# Editing a minibinder against a Stappiaceae surface antigen domain-containing protein

The target was a surface antigen domain-containing protein from Stappiaceae.

Target sequence: MLFLLTTLLSACTEVTSQVDLGDGLTEGGSSLGSSDRSIAKKNLQHALEKSLSGNAMRWQNPASGASGSVTPLRTWKTAQGTYCRAYLERITFSSGKSLSREGIACRTSSAVWLSA

Starting binder sequence: VPEPVVEFDYPSGRLKLKYPVDEEFLEFLEEQLKELKSDNEIDYMIFVSNLIEEYLEYKRRRRRRQ

This is the structural model for those sequences.
């Protein structure tokens, strides 16, 4: 007696692509590469620390053709004494399509901005 | 999301505060913001936050003396 079978299943591997976007943005199944994400993260840190609300800070990656920007929107102090900013991030892929998202980040004592 | 107690809308220059403040303090604060020469919005928020704290401390001391 023997069931070979084994329906297997499935144990589907999870799709990890959404994390690859890092930013929560997609364009027709495309995603940002790791160098794009690194540049975008550095740009986000710099924009949140230096840019005035309403002023976009832009980045480009010539190797991939991707670009993006971060525009701070609001700035406030919390009851715990932490400073936070809301922002709009836009990503433009090499195809020319663009996606946007809003985010909130708060500043640590070492001036690193972490997503809220 | 942490709740704001001081919020600054840089383009409009408007402040939203959770503290009860009178009109005299708001006018003082607006005048101090005109003198601020930083192009860093976090510096604006720190400056404003410090002024609010000084004002609240002044009001507490004045109340204790009465």
């Amino acid at each position: 007696m023997l069931f070979l079978l084994t329906t297997l299943l499935s144990a589907c591997t999870e799709v990890t692509s959404q994390v690859d976007l890092g930013d929560g943005l997609t364009e027709g199944g495309s995603s940002l590469g790791s160098s794009d994400r690194s540049i975008a993260k550095k740009n986000l840190q710099h924009a949140l620390e230096k840019s005035l609300s309403g002023n976009a800070m832009r980045w480009q990656n010539p190797a991939s053709g991707a670009s993006g920007s971060v525009t701070p929107l609001r700035t406030w102090k919390t009851a715990q004494g932490t400073y936070c900013r809301a922002y709009l991030e836009r990503i433009t892929f090499s195809s020319g399509k663009s996606l946007s998202r809003e985010g909130i980040a708060c500043r640590t004592s070492s001036a690193v901005w972490l997503s809220a | 999301v942490p709740e704001p107690v001081v919020e600054f809308d840089y383009p409009s220059g408007r402040l939203k505060l959770k503290y009860p403040v009178d009109e005299e303090f708001l006018e003082f604060l607006e005048e101090q913001l005109k003198e601020l020469k930083s192009d860093n919005e976090i510096d604006y928020m720190i400056f404003v936050s410090n002024l609010i704290e000084e004002y609240l401390e002044y009001k507490r001391r004045r109340r204790r003396r009465q």

All structures and outcomes below were computed predictions, and none was measured at the bench.

## Variant 1: Pro4Met

When Pro4Met was introduced into the binder, predicted binding weakened relative to the starting baseline. Pro4, in the loop before the binder's first strand, had rested against target Trp76. The variant could not be placed reliably on the target, so perhaps proline's rigid ring suited this spot better than flexible methionine. Pro4 stayed.

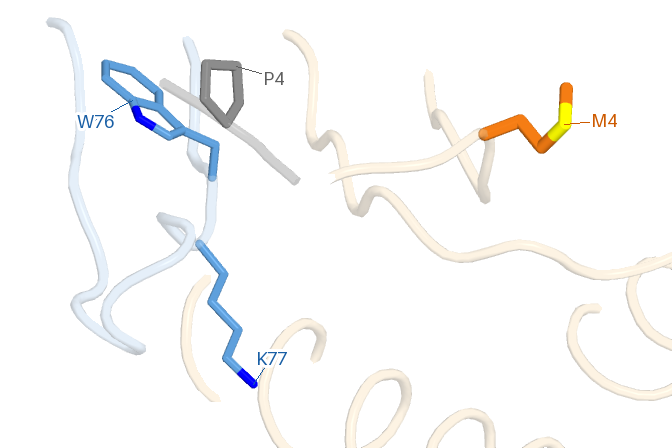
Pro4Met laid onto the baseline pose, with the old side chain in gray, the new one in orange and target Trp76 and Lys77 in blue. The close-ups each come from a single predicted structure, whose polar contacts are dashed; only those that persist from model to model count as bonds in the text.

## Variant 2: Glu3Arg/Glu53Met

Glu3Arg/Glu53Met showed a loss in modelled binding against the baseline. Binder Glu3, in the opening loop, had grazed target Lys77, Thr78 and Ala79, while Glu53, in the binder's second helix, had brushed the same lysine. No dependable complex emerged. Removing negative charge near a lysine may have hurt, but neither edit was isolated. Both were dropped.

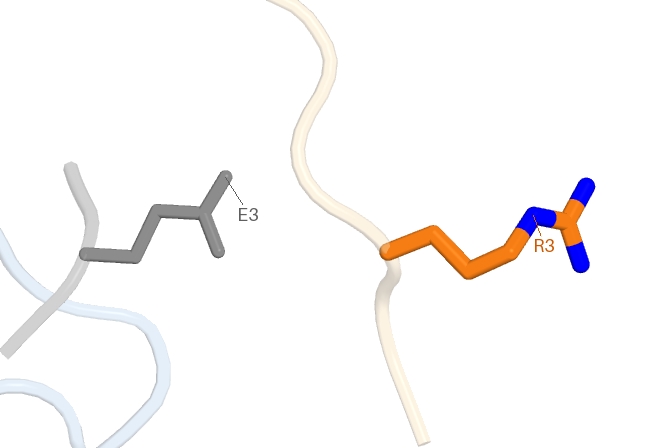
Glu3Arg laid onto the baseline pose, with no target residue close enough to draw.

## Variant 3: Asp39Phe/Glu41Tyr/Ile46Phe

The computed verdict on Asp39Phe/Glu41Tyr/Ile46Phe was strongly destabilizing for binding. In the binder's second helix, Glu41 had hydrogen-bonded to target Ser53 and Thr75 and formed a salt bridge with Arg85. Binder Ile46 had leaned on target Tyr83, and binder Asp39 had only skimmed target Lys50 and Leu52.

The variant had no trustworthy placement and was discarded. Tyrosine cannot reproduce a carboxylate's charged network, which was a plausible cause, although either phenylalanine could have contributed.

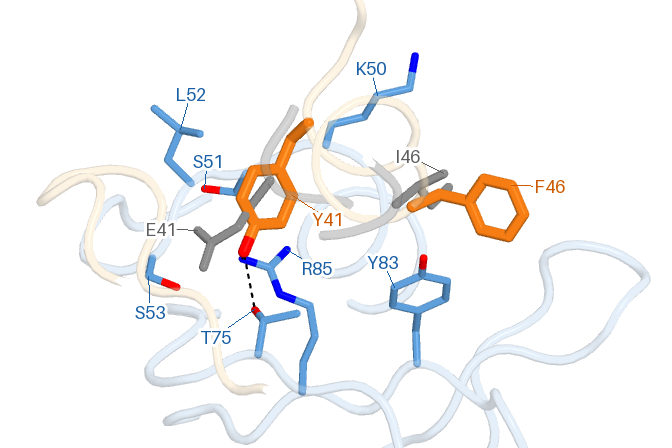
Glu41Tyr and Ile46Phe, with target residues including Ser53, Thr75, Tyr83 and Arg85.

## Variant 4: Met45Tyr

Met45Tyr sent predicted binding sharply downward. Met45, in the binder's second helix, had nestled against target Thr75, Trp76, Lys77 and Tyr83. With tyrosine, the binder's position became uncertain, suggesting that a broad, rigid ring did not fit where a slender chain had. Met45 was retained.

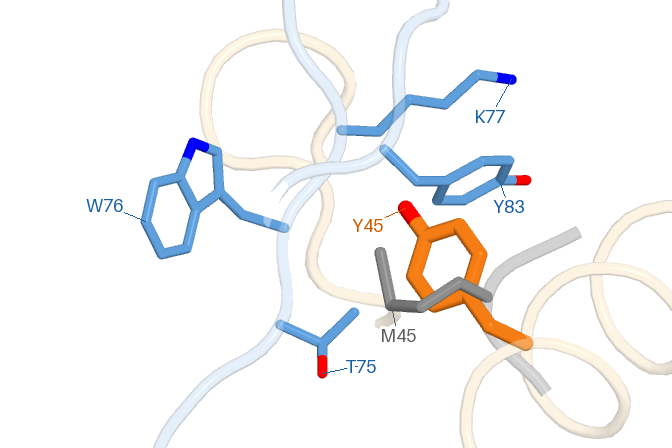
Met45Tyr beside target Thr75, Trp76, Lys77 and Tyr83.

## Variant 5: Ile42Tyr

With Ile42Tyr in the binder, binding was expected to weaken. This second-helix isoleucine had made a nonpolar contact with target Trp113, and the variant gave no convincing docked arrangement. Tyrosine may have been too bulky or too polar there. The edit was set aside.

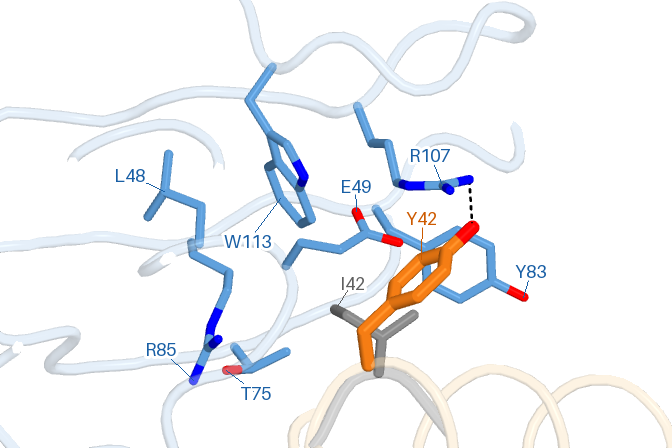
Ile42Tyr, with target residues including Tyr83, Arg85, Arg107 and Trp113.

## Variant 6: Val1Met/Pro2Ile/Leu33Ala

Val1Met/Pro2Ile/Leu33Ala produced a gain in predicted binding over the baseline. Binder Val1 had touched target Ile104, whereas Met1 found no steady partner. Binder Ile2 kept proline's contact with target Thr78, reached Cys84 and made a backbone hydrogen bond to Trp76. Binder position 33, in the first helix, had no stable target contact before or after. Elsewhere, binder Ile42 gained target Arg85, and binder Met45 lost target Thr75.

Replacing proline frees a backbone NH, which could explain the new bond, though Pro2Ile was never tried alone. All three edits entered the baseline.

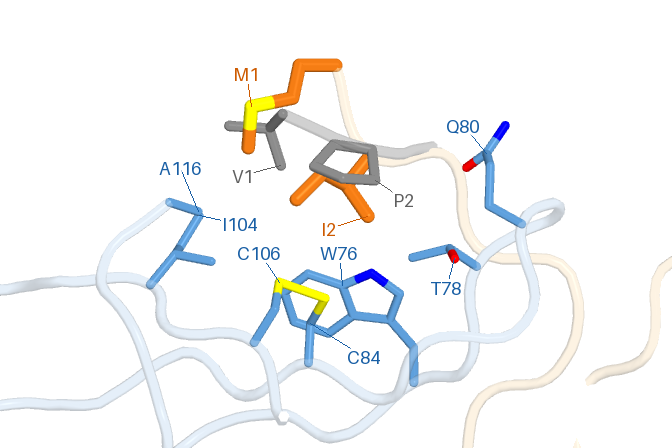
Pro2Ile and Val1Met, with target residues including Trp76, Thr78, Cys84 and Ile104.

## Variant 7: Lys16Arg/Leu36Arg/Ile46Met

Lys16Arg/Leu36Arg/Ile46Met was modelled as destabilizing for binding. Binder positions 16, in the second strand, and 36, in the first helix, made no lasting target contact in either form. Binder Met46 met target Tyr83, as isoleucine had. The contacts did not explain the loss, and the baseline stood.

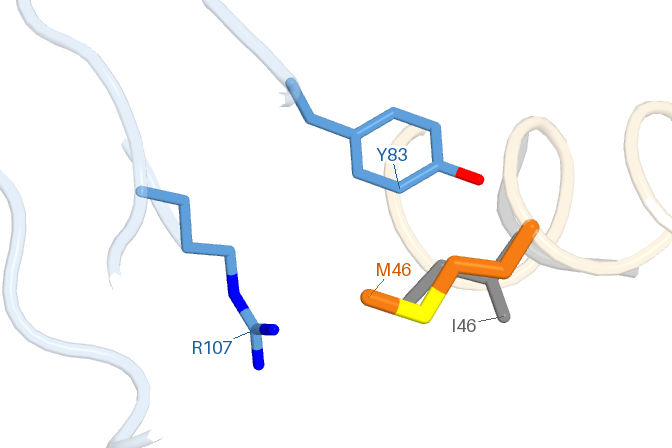
Ile46Met beside target Tyr83 and Arg107.

## Variant 8: Ile42Met

For Ile42Met, the direction of predicted binding was downward. Binder Ile42 had lain against target Arg85, Arg107 and Trp113. Methionine kept the tryptophan but traded the arginines for target Tyr83, while binder Met45 regained target Thr75. The exchange apparently did not pay in this background, so the variant was not adopted.

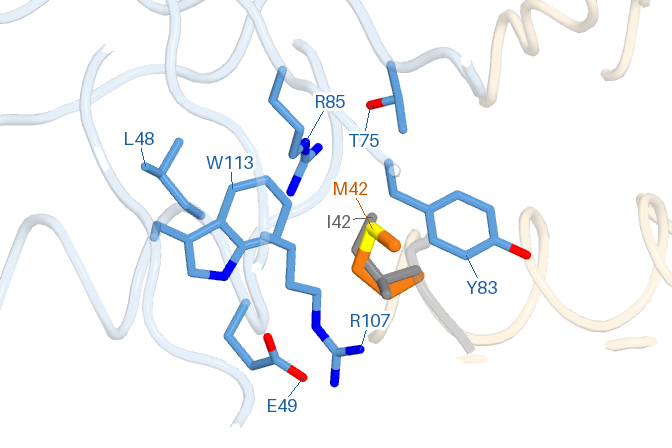
Ile42Met, with target residues including Tyr83, Arg85, Arg107 and Trp113.

## Variant 9: Glu7Leu/Phe8Tyr

Introducing Glu7Leu/Phe8Tyr into the binder's first strand weakened computed binding. Leu7 still rested on target Trp76 but lacked glutamate's salt bridge to target Arg74. Binder Tyr8 preserved the backbone hydrogen bond with target Thr75. Added packing, of binder Ile2 on target Trp76 and binder Met45 on target Thr75, did not compensate. The lost charge pair may have mattered, but its share was not isolated. The baseline was unchanged.

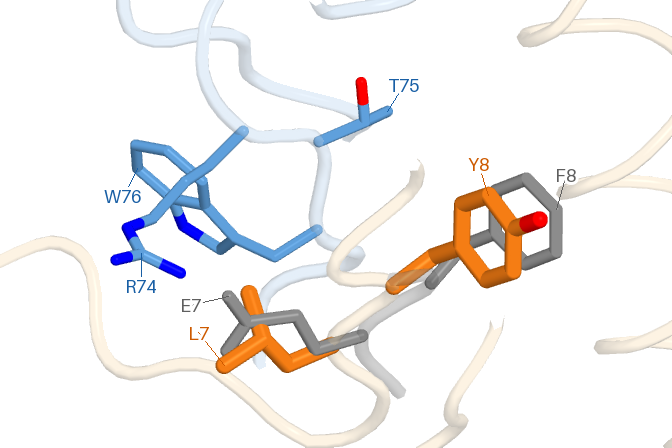
Glu7Leu and Phe8Tyr alongside target Arg74, Thr75 and Trp76.

## Variant 10: Phe8Tyr/Ile46Phe

Phe8Tyr/Ile46Phe came out below the baseline in predicted binding. Binder Phe8 had paired with the backbone of target Thr75, and binder Ile46 had contacted target Tyr83. The variant's placement was too uncertain to read new contacts, and it was dropped. A ring at position 46 may have crowded the target tyrosine, though either edit could have been responsible.

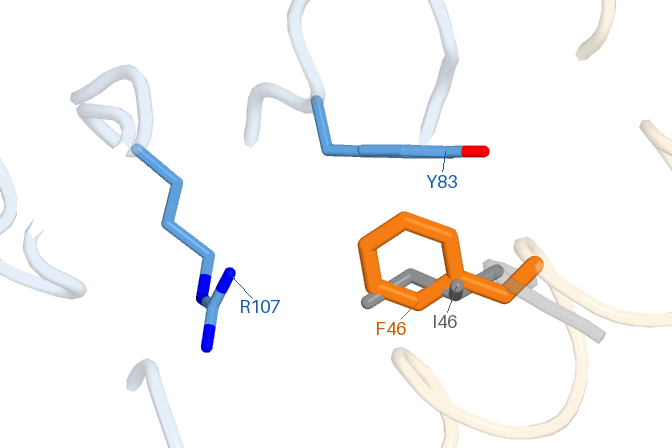
Ile46Phe beside target Tyr83 and Arg107.

## Variant 11: Phe8Tyr

Phe8Tyr alone was predicted to destabilize binding. The backbone hydrogen bond to target Thr75 persisted, and binder Ile2 added packing against target Trp76. Nothing in these contacts accounted for the cost of the extra hydroxyl. The baseline held.

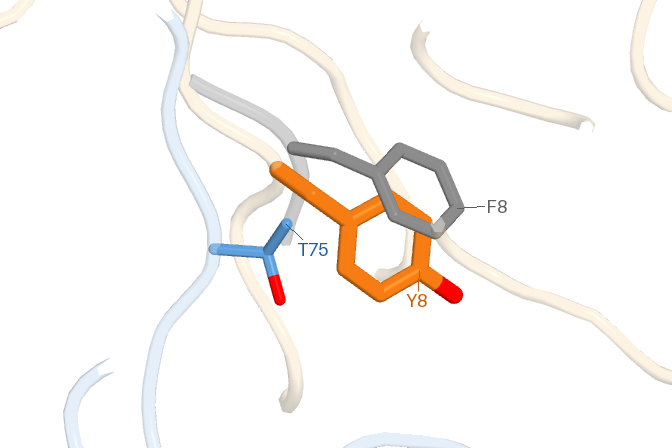
Phe8Tyr beside target Thr75.

## Variant 12: Phe8Tyr/Ile42Met

Phe8Tyr/Ile42Met moved predicted binding upward. Binder Tyr8 kept its backbone bond to target Thr75, and binder Met42 again exchanged target Arg85 and Arg107 for Tyr83 while holding Trp113. Binder Ile2 shifted from target Thr78 to Ile104 and Ala116, and binder Met45 recovered target Thr75.

Each edit had lost on its own against this same baseline, so the benefit belonged to the pair, perhaps through a small reseating of the binder. Both were carried forward.

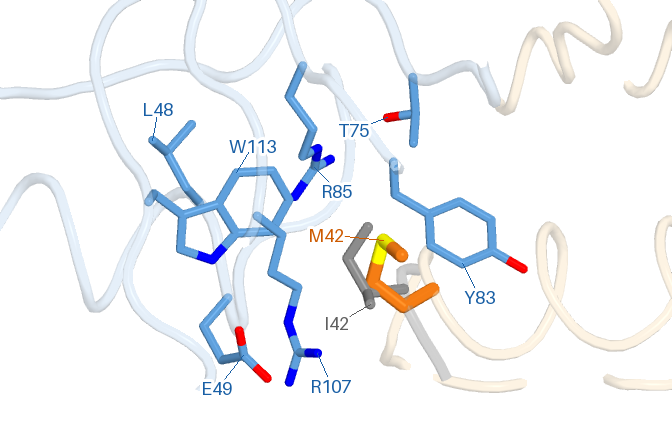
Ile42Met, with target residues including Thr75, Tyr83, Arg85 and Trp113.

## Variant 13: Asp43Gly

Once Asp43Gly was introduced, modelled binding improved. Neither residue at this second-helix position steadily touched the target. However, binder Tyr10 moved from target Leu52 to Ser53 and Gly54 and gained a backbone hydrogen bond with Leu73. Binder Glu41 lost its packing against target Thr75, as did binder Met45 against target Lys77.

The effect seemed indirect, with glycine possibly allowing an adjustment that extended the strand pairing. Gly43 joined the baseline.

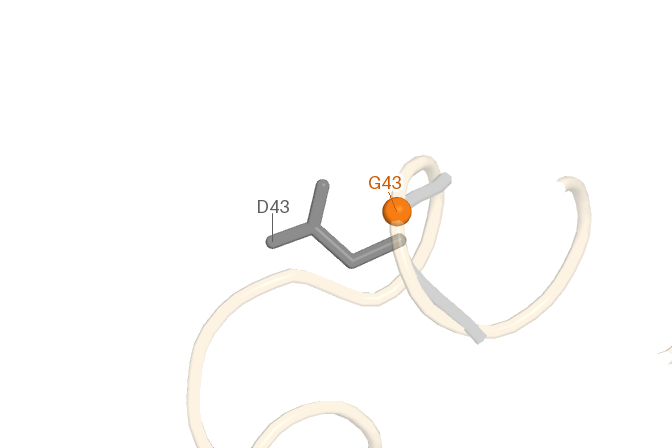
Asp43Gly, with no target residue near enough to draw.

## Variant 14: Pro11Trp/Ile46Leu

Pro11Trp/Ile46Leu gave a large loss in predicted binding relative to the baseline. In a binder loop, Pro11 had made no steady target contact, and tryptophan only grazed target Leu73. Binder Leu46 still met target Tyr83. These modest differences did not explain so large a drop, and neither edit was kept.

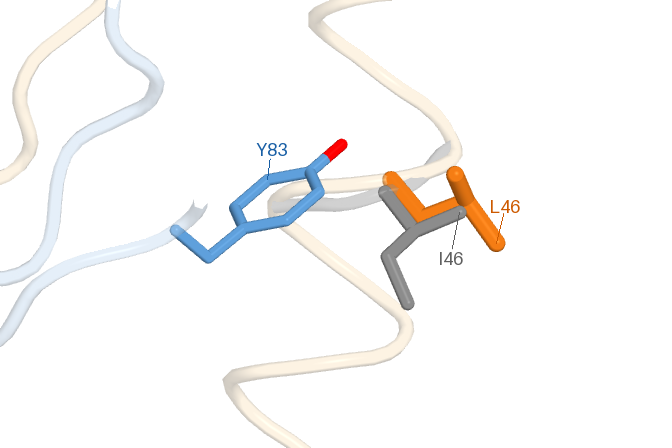
Ile46Leu beside target Tyr83.

## Variant 15: Pro11Leu/Ile46Met

The computed verdict on Pro11Leu/Ile46Met was stabilizing for binding. Binder Leu11, like proline, had no regular target partner, and binder Met46 maintained the contact with target Tyr83, leaving the gain unexplained. Ile46Met had also appeared in a losing variant, so methionine could not be credited alone. Both edits passed into the baseline.

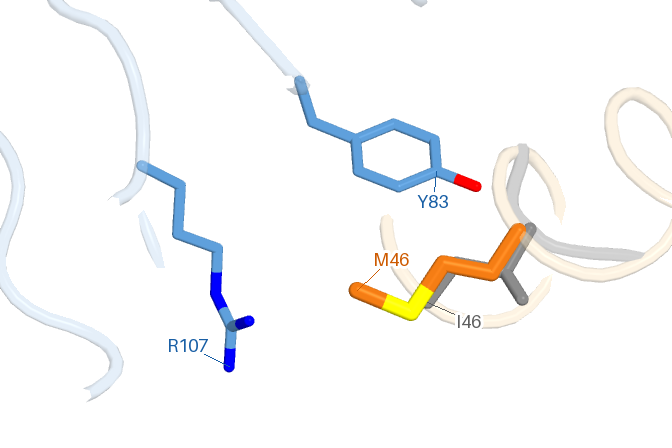
Ile46Met beside target Tyr83 and Arg107.

## Variant 16: Met45Ile

With Met45Ile, predicted binding went steeply downward. Isoleucine kept target Thr75 and Tyr83 but no longer reached Trp76. Binder Ser49 and Asn50 lost their hydrogen bonds to target Tyr83 and Lys77, respectively. Binder Met42 swapped target Arg85 for Arg107, and binder Ile2 gained target Cys106. The shorter, branched side chain probably disturbed the seating of the helix, and it was rejected.

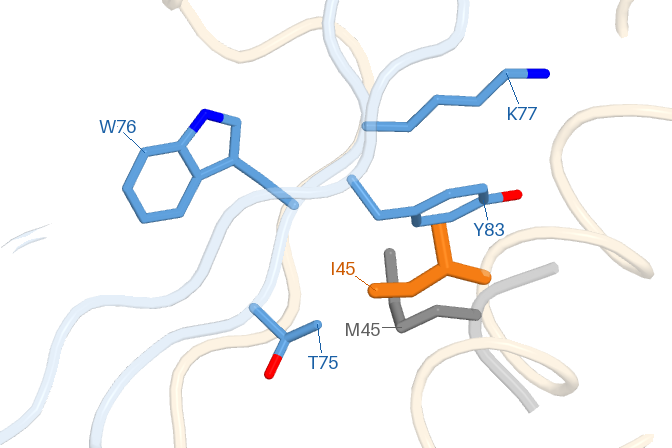
Met45Ile beside target Thr75, Trp76, Lys77 and Tyr83.

## The final design

The best design was variant 15, carrying Val1Met/Pro2Ile/Phe8Tyr/Pro11Leu/Leu33Ala/Ile42Met/Asp43Gly/Ile46Met. Its predicted binding was far better than that of the starting design, and its interface was modelled with confidence.

Final binder sequence: MIEPVVEYDYLSGRLKLKYPVDEEFLEFLEEQAKELKSDNEMGYMMFVSNLIEEYLEYKRRRRRRQ

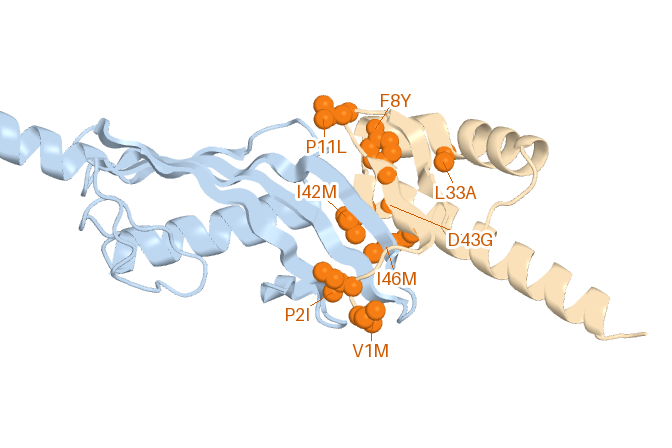
The whole final complex, with the target in pale blue, the binder in pale orange and the side chains that differ from the start as orange spheres.

## What this target wants from a binder

The predictions favored a binder strand and flanking loops whose backbone bonded along target Leu73 to Lys77. On the binder side, that stretch held a nonpolar Ile2 against target Cys84 and Ile104, a compact Pro4 against target Trp76, and an acidic Glu7 facing target Arg74.

On the binder's second helix, they favored an acidic Glu41 for target Ser53, Thr75 and Arg85, and a long, unbranched Met45 for target Thr75, Trp76 and Tyr83. Flexible, nonpolar binder Met42 and Met46 also met that tyrosine, though Met42 helped only alongside Tyr8, and Met46 was accepted only with Leu11. Binder Gly43 seemed to help indirectly. Polar binder Ser49 bonded to target Tyr83, while binder Asn50 and Glu53 engaged target Lys77.

The predictions disfavored tyrosine at binder position 42 and, most clearly, a ring or a branched side chain at 45. Variants that placed aromatics at 41 or 46, or removed the acids facing the target's basic residues, also fared worse, although those edits always came with others.